# Side-chain changes in a nanobody against a RimI-like acetylase

The target is the ribosomal protein S18 acetylase RimI-like enzyme from Georgenia.

Target sequence: MVVAATEADWQEYRDVRLRALAESPAAFGSTLQRERAFDDAVWRERAGSGRTLLARLRGAPVGLVTTIEEEGRPDERQIVSMWVDPAVRRSGVGRALVLAALRAVRAQGVRRATLFVADGNEAAARFYERLGFTSTGERQPLPSDPGRGEERYAIDV

Starting nanobody, numbered sequentially along the chain: QVQLQESGGGLVQPGGSLRLSCAASGFPFYDYNMGWFRQAPGKEREFVAASIEARDTTNYADSVKGRFTISTDNAKNTVYLQMNSLNSGDTAVYYCAAFSQHRRNYDDESSYRYWGQGTQVTVSS

Computed backbone of the complex, before any changes:
């Protein structure tokens, strides 16, 4: 089950976010060490922002995804911070998260969603392509290693 | 409601120092990285420094490297620019700006979503 996080969900959101940072540190622009130091007020504000979706399986949080506005791109939203617990990967949770994110983007009156896929991550590229995303050719450095790149994919919503 | 408010500018002699401050409010400071740009009269605005808070790294334009230091105080939602060994080429309006932690092009002003109004730094004898 995928739901929009609220401020009341702040502890569950924090716990899944910190698990994601611990498990996949290279995939995030932030770090576990930095975010463990955030006080409760920060976590409440993040959870209540309305931009994060949580995936639950048997009442346990197993994944998350966030949508953000990007400067200079008012007609798009960027999907970021996508993570699924390894124990439930390839079980459809990732697809459910992305589809819910696209519905949230559409509900905001926005016509396009984008995300970045790391160079060499063919599995992620195929996953997003099957959902209808296409490569744009736009590139940026990978957050964990500026000497490596990632490519923007997009879908019309 | 978003505000980036610079302060600390002024008149300084060559070789002198100034510390600029930029207080941020109205946006989730913890999800942004901070930078400084400057614009001299008749010139385009140029990159000065950026702090990548999520990765604890800093970046500088070649013209200021070794003389300027960017830092942050997350408890106060404030970014600083310590400017040492100032020369006449540093005379400009200095702007603080914020860009999403999901952007990587810290030296490209189009990456920056929020901007301050600027503070004047004048280096003259």
């Amino acid at each position: 089950m995928v739901v929009a996080a609220t401020e009341a969900d702040w502890q569950e959101y924090r716990d899944v976010r910190l698990r994601a940072l611990a498990e996949s540190p290279a995939a995030f622009g932030s770090t576990l060490q930095r975010e463990r130091a955030f006080d409760d007020a920060v976590w409440r504000e993040r959870a209540g922002s309305g931009r994060t979706l949580l995936a639950r399986l048997r009442g346990a949080p197993v994944g998350l995804v966030t949508t953000i506005e990007e400067e200079g791109r008012p007609d798009e939203r960027q999907i970021v911070s996508m993570w699924v617990d390894p124990a439930v990967r390839r079980s459809g949770v990732g697809r459910a998260l992305v589809l819910a994110a696209l519905r949230a983007v559409r509900a905001q009156g926005v016509r396009r969603a984008t995300l970045f896929v790391a160079d060499g991550n063919e599995a992620a590229a195929r996953f997003y392509e099957r959902l209808g995303f296409t490569s744009t050719g736009e590139r940026q450095p990978l957050p964990s290693d500026p000497g490596r790149g990632e490519e923007r994919y997009a879908i019309d919503v | 409601q978003v505000q980036l408010q610079e302060s600390g500018g002024g008149l300084v002699q060559p070789g002198g120092s100034l510390r600029l401050s930029c207080a941020a409010s109205g946006f989730p400071f913890y999800d942004y990285n901070m930078g400084w740009f400057r614009q001299a009269p008749g010139k385009e605005r140029e990159f000065v420094a950026a702090s990548i808070e999520a990765r604890d790294t800093t970046n500088y334009a070649d013209s200021v490297k070794g003389r300027f230091t960017i830092s942050t105080d997350n408890a106060k939602n404030t970014v600083y620019l310590q400017m040492n060994s100032l020369n006449s080429g540093d005379t400009a309006v200095y702007y603080c700006a914020a860009f999403s932690q999901h952007r990587r092009n810290y030296d490209d002003e189009s990456s920056y979503r929020y901007w301050g109004q600027g503070t004047q730094v004048t280096v003259s004898s």

Every structure and every effect on binding described here is predicted by computation rather than measured.

## CDR2 and target residues 28 to 30

The first design makes the CDR2 changes A54G and R55L, and is predicted to bind about as tightly as the starting nanobody. Binder Ala54 rests against target Ser30, whereas glycine only grazes that loop. Binder Leu55 gives up the arginine's hydrogen bond to the backbone of target Phe28 and lies against Gly29 and Pro143. Target Glu71 also exchanges its salt bridge with binder Arg113 for a hydrogen bond to the backbone of binder Ser100. Gains and losses may cancel, and neither change is kept.

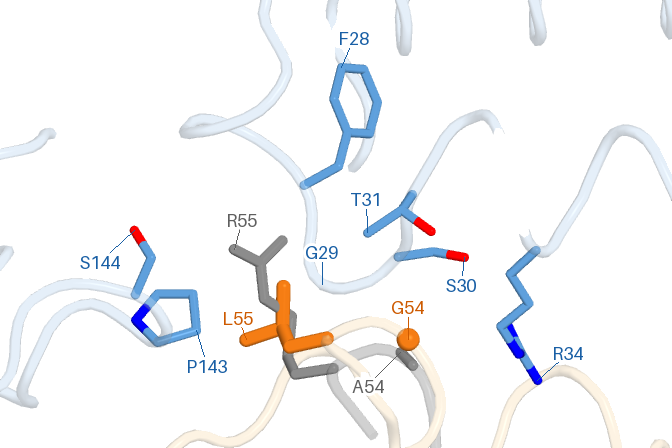
A54G and R55L, with old side chains in gray, new ones in orange and target residues, including Phe28, Gly29, Ser30 and Pro143, in blue. These views use one predicted model apiece and draw its polar contacts as dashes; the text goes by what most predictions agree on, which may be fewer bonds.

The variant with R55L and the CDR3 change Q101W is expected to be far less able to bind than the starting nanobody. Binder Gln101 only brushes target Gly29, Ser30 and Arg46, and the variant cannot be placed reliably on the target. Since R55L is tolerated alongside A54G, the bulky tryptophan is the likelier cause. The starting sequence stays.

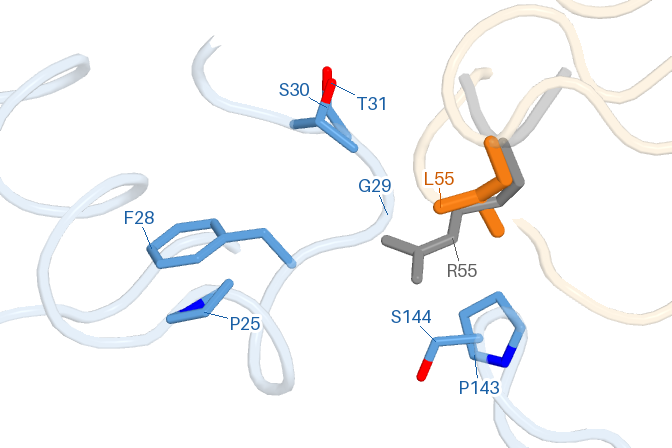
R55L beside target Phe28, Gly29, Pro143 and Ser144.

With A54W in CDR2 and S110T in CDR3, the modelled complex is looser than the starting one. Binder Ala54 sits against target Ser30, while binder Ser110 hardly reaches target Glu71. Tryptophan may be too large for the space beside the target loop, but the variant has no dependable binding geometry to confirm this. Both changes are dropped.

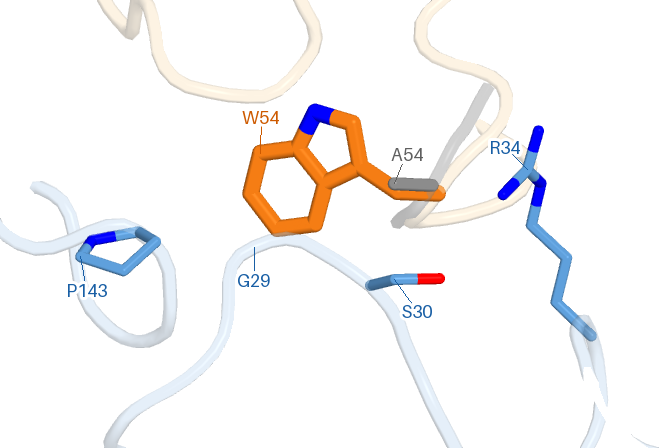
A54W with target Gly29, Ser30, Arg34 and Pro143.

## CDR3, CDR2 and target residues 140 to 144

A design carrying R55A in CDR2 and R104T in CDR3 far outperforms the starting nanobody in predicted binding. Binder Ala55 loses the hydrogen bond to target Phe28 but still touches Ser144. Binder Thr104 gives up the salt bridge with target Glu150, keeps the hydrogen bond to the Pro141 backbone, and bonds to Gln140 through both its backbone and side chain.

Nearby, binder Ala54 reaches target Ser144, and binder Arg103 pairs with target Glu138 while approaching the like-charged Arg73. Binder Arg113 loses its salt bridge with target Glu71. Removing two long arginines may let both loops settle more closely, although neither change can be credited alone. This becomes the best design so far.

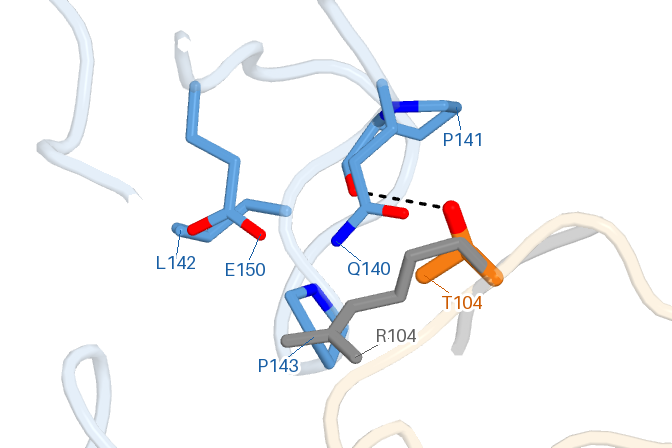
R104T beside target Gln140, Pro141, Pro143 and Glu150.

Computed affinity after the CDR3 changes T104R and R113A turns out far lower than for the best design so far. The restored binder Arg104 lacks threonine's hydrogen bonds to target Gln140, and binder Ala113 cannot keep the arginine's salt bridge, now with target Glu69. Binder Ala54 and Ala55 both lose contact with target Ser144, suggesting that the disturbance spreads to CDR2. Neither change is retained.

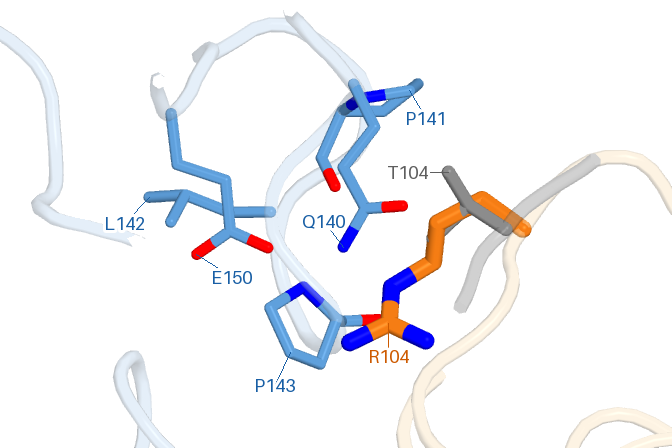
T104R with target Gln140, Pro141, Pro143 and Glu150.

Evaluated together, A54L and R103K greatly hurt predicted binding and are discarded. In the best design so far, binder Ala54 shares a backbone hydrogen bond with target Gly29 and nestles against Pro143 and Ser144. Binder Arg103 forms salt bridges with target Glu70 and Glu138 and a hydrogen bond with Gln140. Leucine may crowd the first site, and lysine offers fewer hydrogen-bonding directions at the second, but the variant's placement is too uncertain to tell.

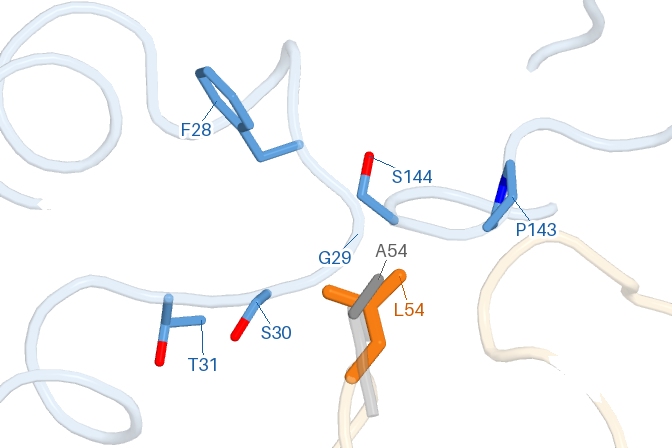
A54L among target Gly29, Ser30, Pro143 and Ser144.

With the CDR3 changes T104S and Y112T, the nanobody is predicted to bind more loosely than the best design so far. Binder Ser104 retains contact with target Pro141 and Pro143 but loses the hydrogen bonds to Gln140, and binder Arg103 parts from target Glu138. Binder residue 112 only skims target Glu71 in either form, though its tyrosine might support the loop's shape. The lost bonds are therefore not necessarily the cause. The pair is set aside.

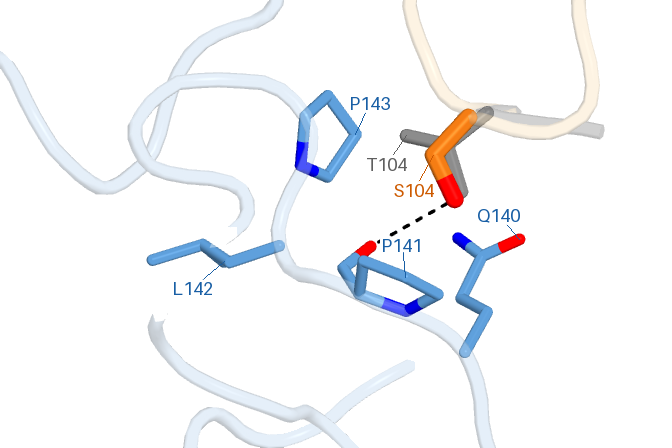
T104S next to target Gln140, Pro141, Leu142 and Pro143.

The T58A and T104A variant is expected to be better able to bind than the best design so far. Binder residue 58, in CDR2, has no stable target contact before or after. Binder Ala104 rests on target Pro141 and makes none of threonine's hydrogen bonds, so those appear dispensable. The contacts do not explain the gain. Both changes are carried forward, joining R55A.

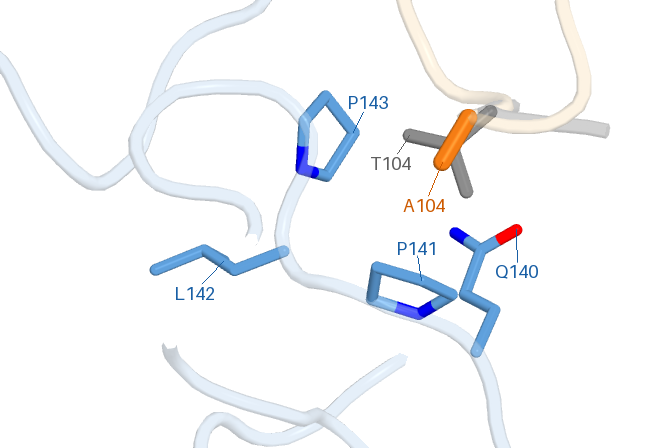
T104A next to target Gln140, Pro141, Leu142 and Pro143.

## The three CDRs, the target's acidic loop and its helices

The complex bearing the CDR3 changes S100D and R113G is predicted to be looser than that of the best design so far. Binder Arg113 lies along target Glu69 and Glu71 and forms a salt bridge with Glu69, whereas glycine scarcely reaches this loop. Binder Asp100, like the serine, only grazes target Ile68. Binder Arg103 also loses its hydrogen bond to target Gln140, and binder framework residue Asn74 leaves target Phe38. Both changes make the binder more negative near an acidic patch, a plausible penalty, and neither is kept.

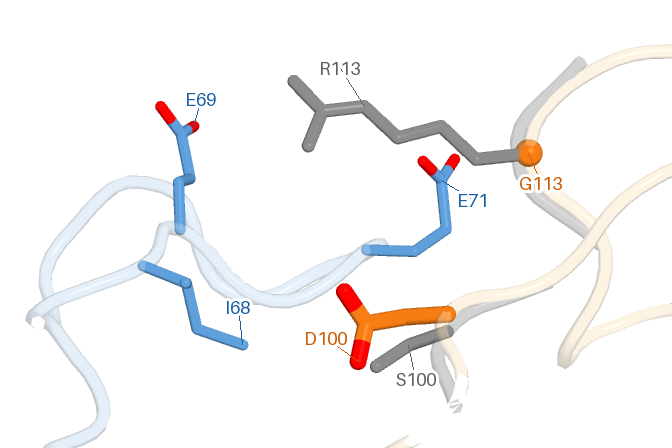
S100D and R113G near target Ile68, Glu69 and Glu71.

A design with Y30Q in CDR1 and H102Q in CDR3 underperforms the best design so far in modelled binding. Binder Gln30 keeps its backbone hydrogen bond to target Arg34 and its contact with Phe38 and Val42, but lacks tyrosine's reach to Glu45 and Arg46. Binder Gln102 stays on target Val80 but loses Ile68, and the bond between binder Arg103 and target Gln140 disappears. Flexible, polar glutamine may cover these hydrophobic surfaces less well than the original rings. The design is not taken further.

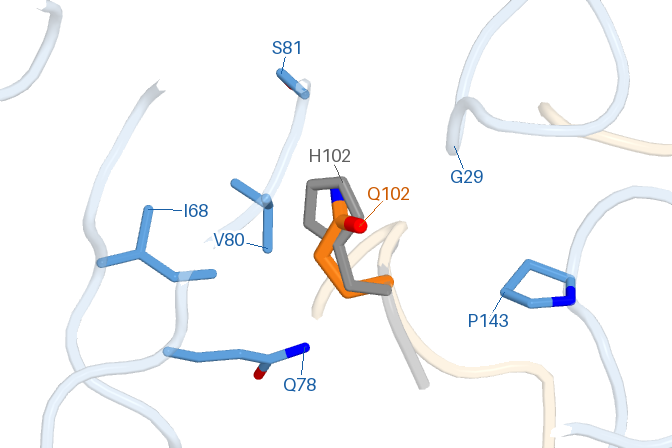
H102Q with target Ile68, Gln78, Val80 and Ser81.

Predicted affinity following A54S and S110H is lower, so the best design so far stands. Binder Ser54 hydrogen-bonds to the backbone of target Pro143 and Ser144 but lacks alanine's backbone bond to Gly29. Binder Ala55 leaves target Ser144, and binder Asn74 leaves target Phe38. Binder residue 110 remains at the fringe of target Glu71. The added hydroxyl may shift CDR2 unfavorably, though the histidine could also contribute.

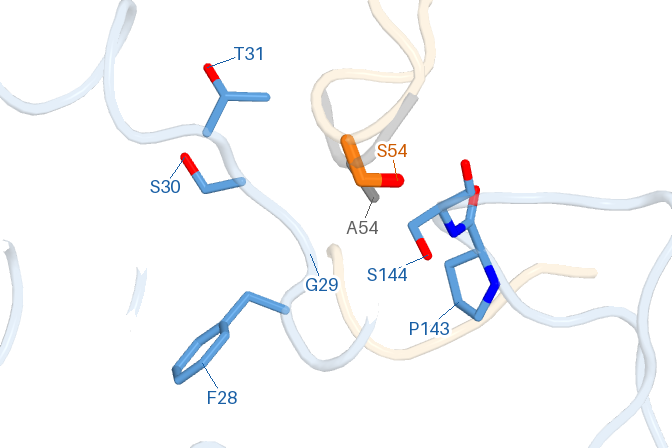
A54S beside target Gly29, Ser30, Pro143 and Ser144.

When evaluated, D31W in CDR1 and R103Y in CDR3 severely impair computed binding and are rejected. In the best design so far, binder Asp31 forms salt bridges with target Arg46 and Arg51, and binder Arg103 forms one with target Glu70. No trustworthy arrangement emerges for the variant. Large neutral rings cannot reproduce those charge pairs, which probably contributes to the loss.

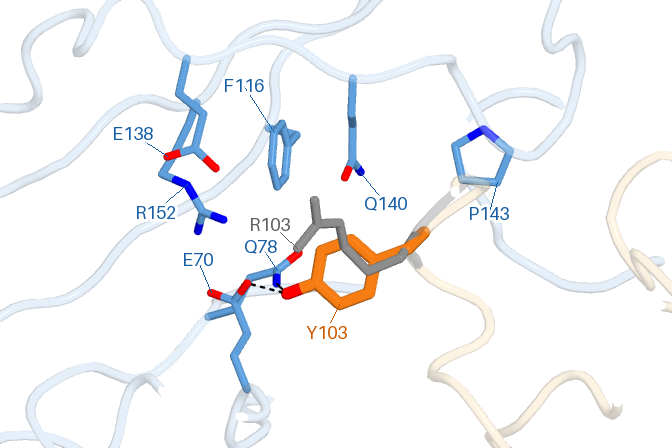
R103Y among target Glu70, Phe116, Glu138, Gln140 and Arg152.

With A54S and R103K, the nanobody is modelled as binding more loosely than the best design so far. Binder Ser54 keeps the backbone bond to target Gly29 this time and adds a hydrogen bond to the Pro143 backbone, yet binder Ala55 again leaves target Ser144. Binder Lys103 preserves the salt bridge with target Glu70 but not the hydrogen bond to Gln140. Positive charge alone may be insufficient here, or the serine may be responsible. Neither change is adopted.

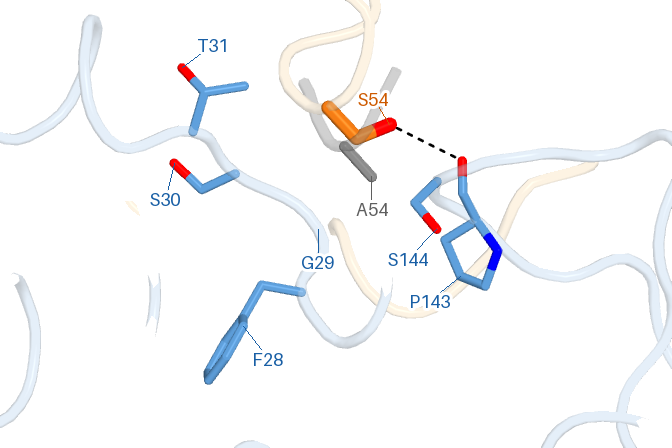
A54S with target Phe28, Gly29, Pro143 and Ser144.

The E53W and A104R variant is predicted to be much less able to bind than the best design so far. In CDR2, binder Trp53 still touches target Arg34 but forfeits glutamate's salt bridge. Binder Arg104 covers more of the target than alanine and pairs with target Glu150. However, binder His102 loses its backbone bond to target Gln140, and binder Ala55 and Asn74 lose their contacts. The long arginine may gain its interactions at its neighbors' expense, though its effect cannot be separated from that of E53W. Both changes are dropped.

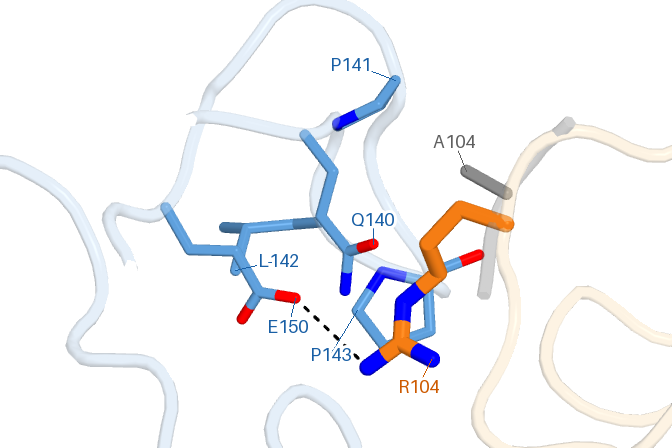
A104R beside target Gln140, Pro141, Pro143 and Glu150.

The complex bearing Y30L and S110G is computed to be about as tight as that of the best design so far. Binder Leu30 keeps the backbone bond to target Arg34 and the contact with Phe38 and Val42, while giving up Glu45 and Arg46. Binder Asn74 leaves target Phe38, and binder residue 110 stays peripheral. Covering the hydrophobic pair thus seems to be the main role of the side chain at position 30. The changes are not carried forward.

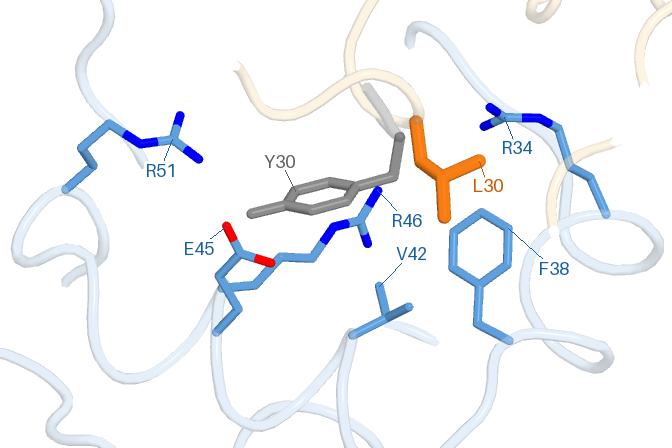
Y30L with target Arg34, Phe38, Val42, Glu45 and Arg46.

## The whole interface

The best design overall carries R55A, T58A and R104A. Its interface is modelled with confidence, and it is predicted to bind far better than the starting nanobody.

Final sequence: QVQLQESGGGLVQPGGSLRLSCAASGFPFYDYNMGWFRQAPGKEREFVAASIEAADTANYADSVKGRFTISTDNAKNTVYLQMNSLNSGDTAVYYCAAFSQHRANYDDESSYRYWGQGTQVTVSS

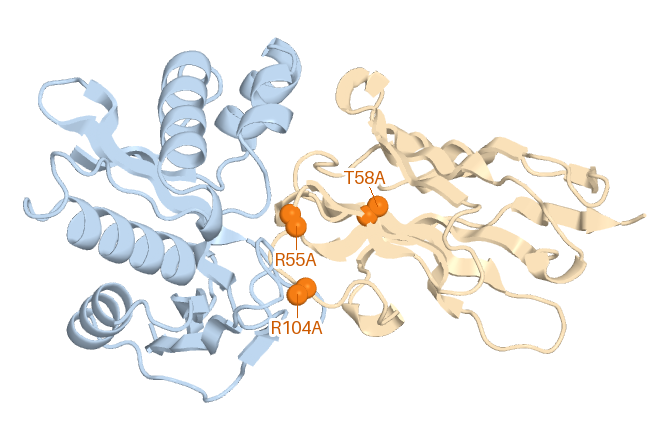
The final complex, with the target in pale blue, the binder in pale orange and the side chains of R55A, T58A and R104A as orange spheres.

The predictions favor alanine at binder positions 54, 55 and 104, against the target surface formed by Gly29, Pro141, Pro143 and Ser144. Small size alone may not suffice, since designs with serine at 54 or 104 fare worse. They also favor tyrosine or leucine at binder position 30, over target Phe38 and Val42, and histidine at 102, against target Ile68 and Val80.

Around these contacts, the predictions favor keeping complementary charges: binder Asp31 with target Arg46 and Arg51, binder Glu53 with target Arg34, binder Arg103 with target Glu70, and binder Arg113 with target Glu69. In the binder, they disfavor removing those charges, adding bulk at 54 or 101, and placing arginine at 104, even when it forms a salt bridge. Because every design changes two residues at once, each single-position preference remains an inference.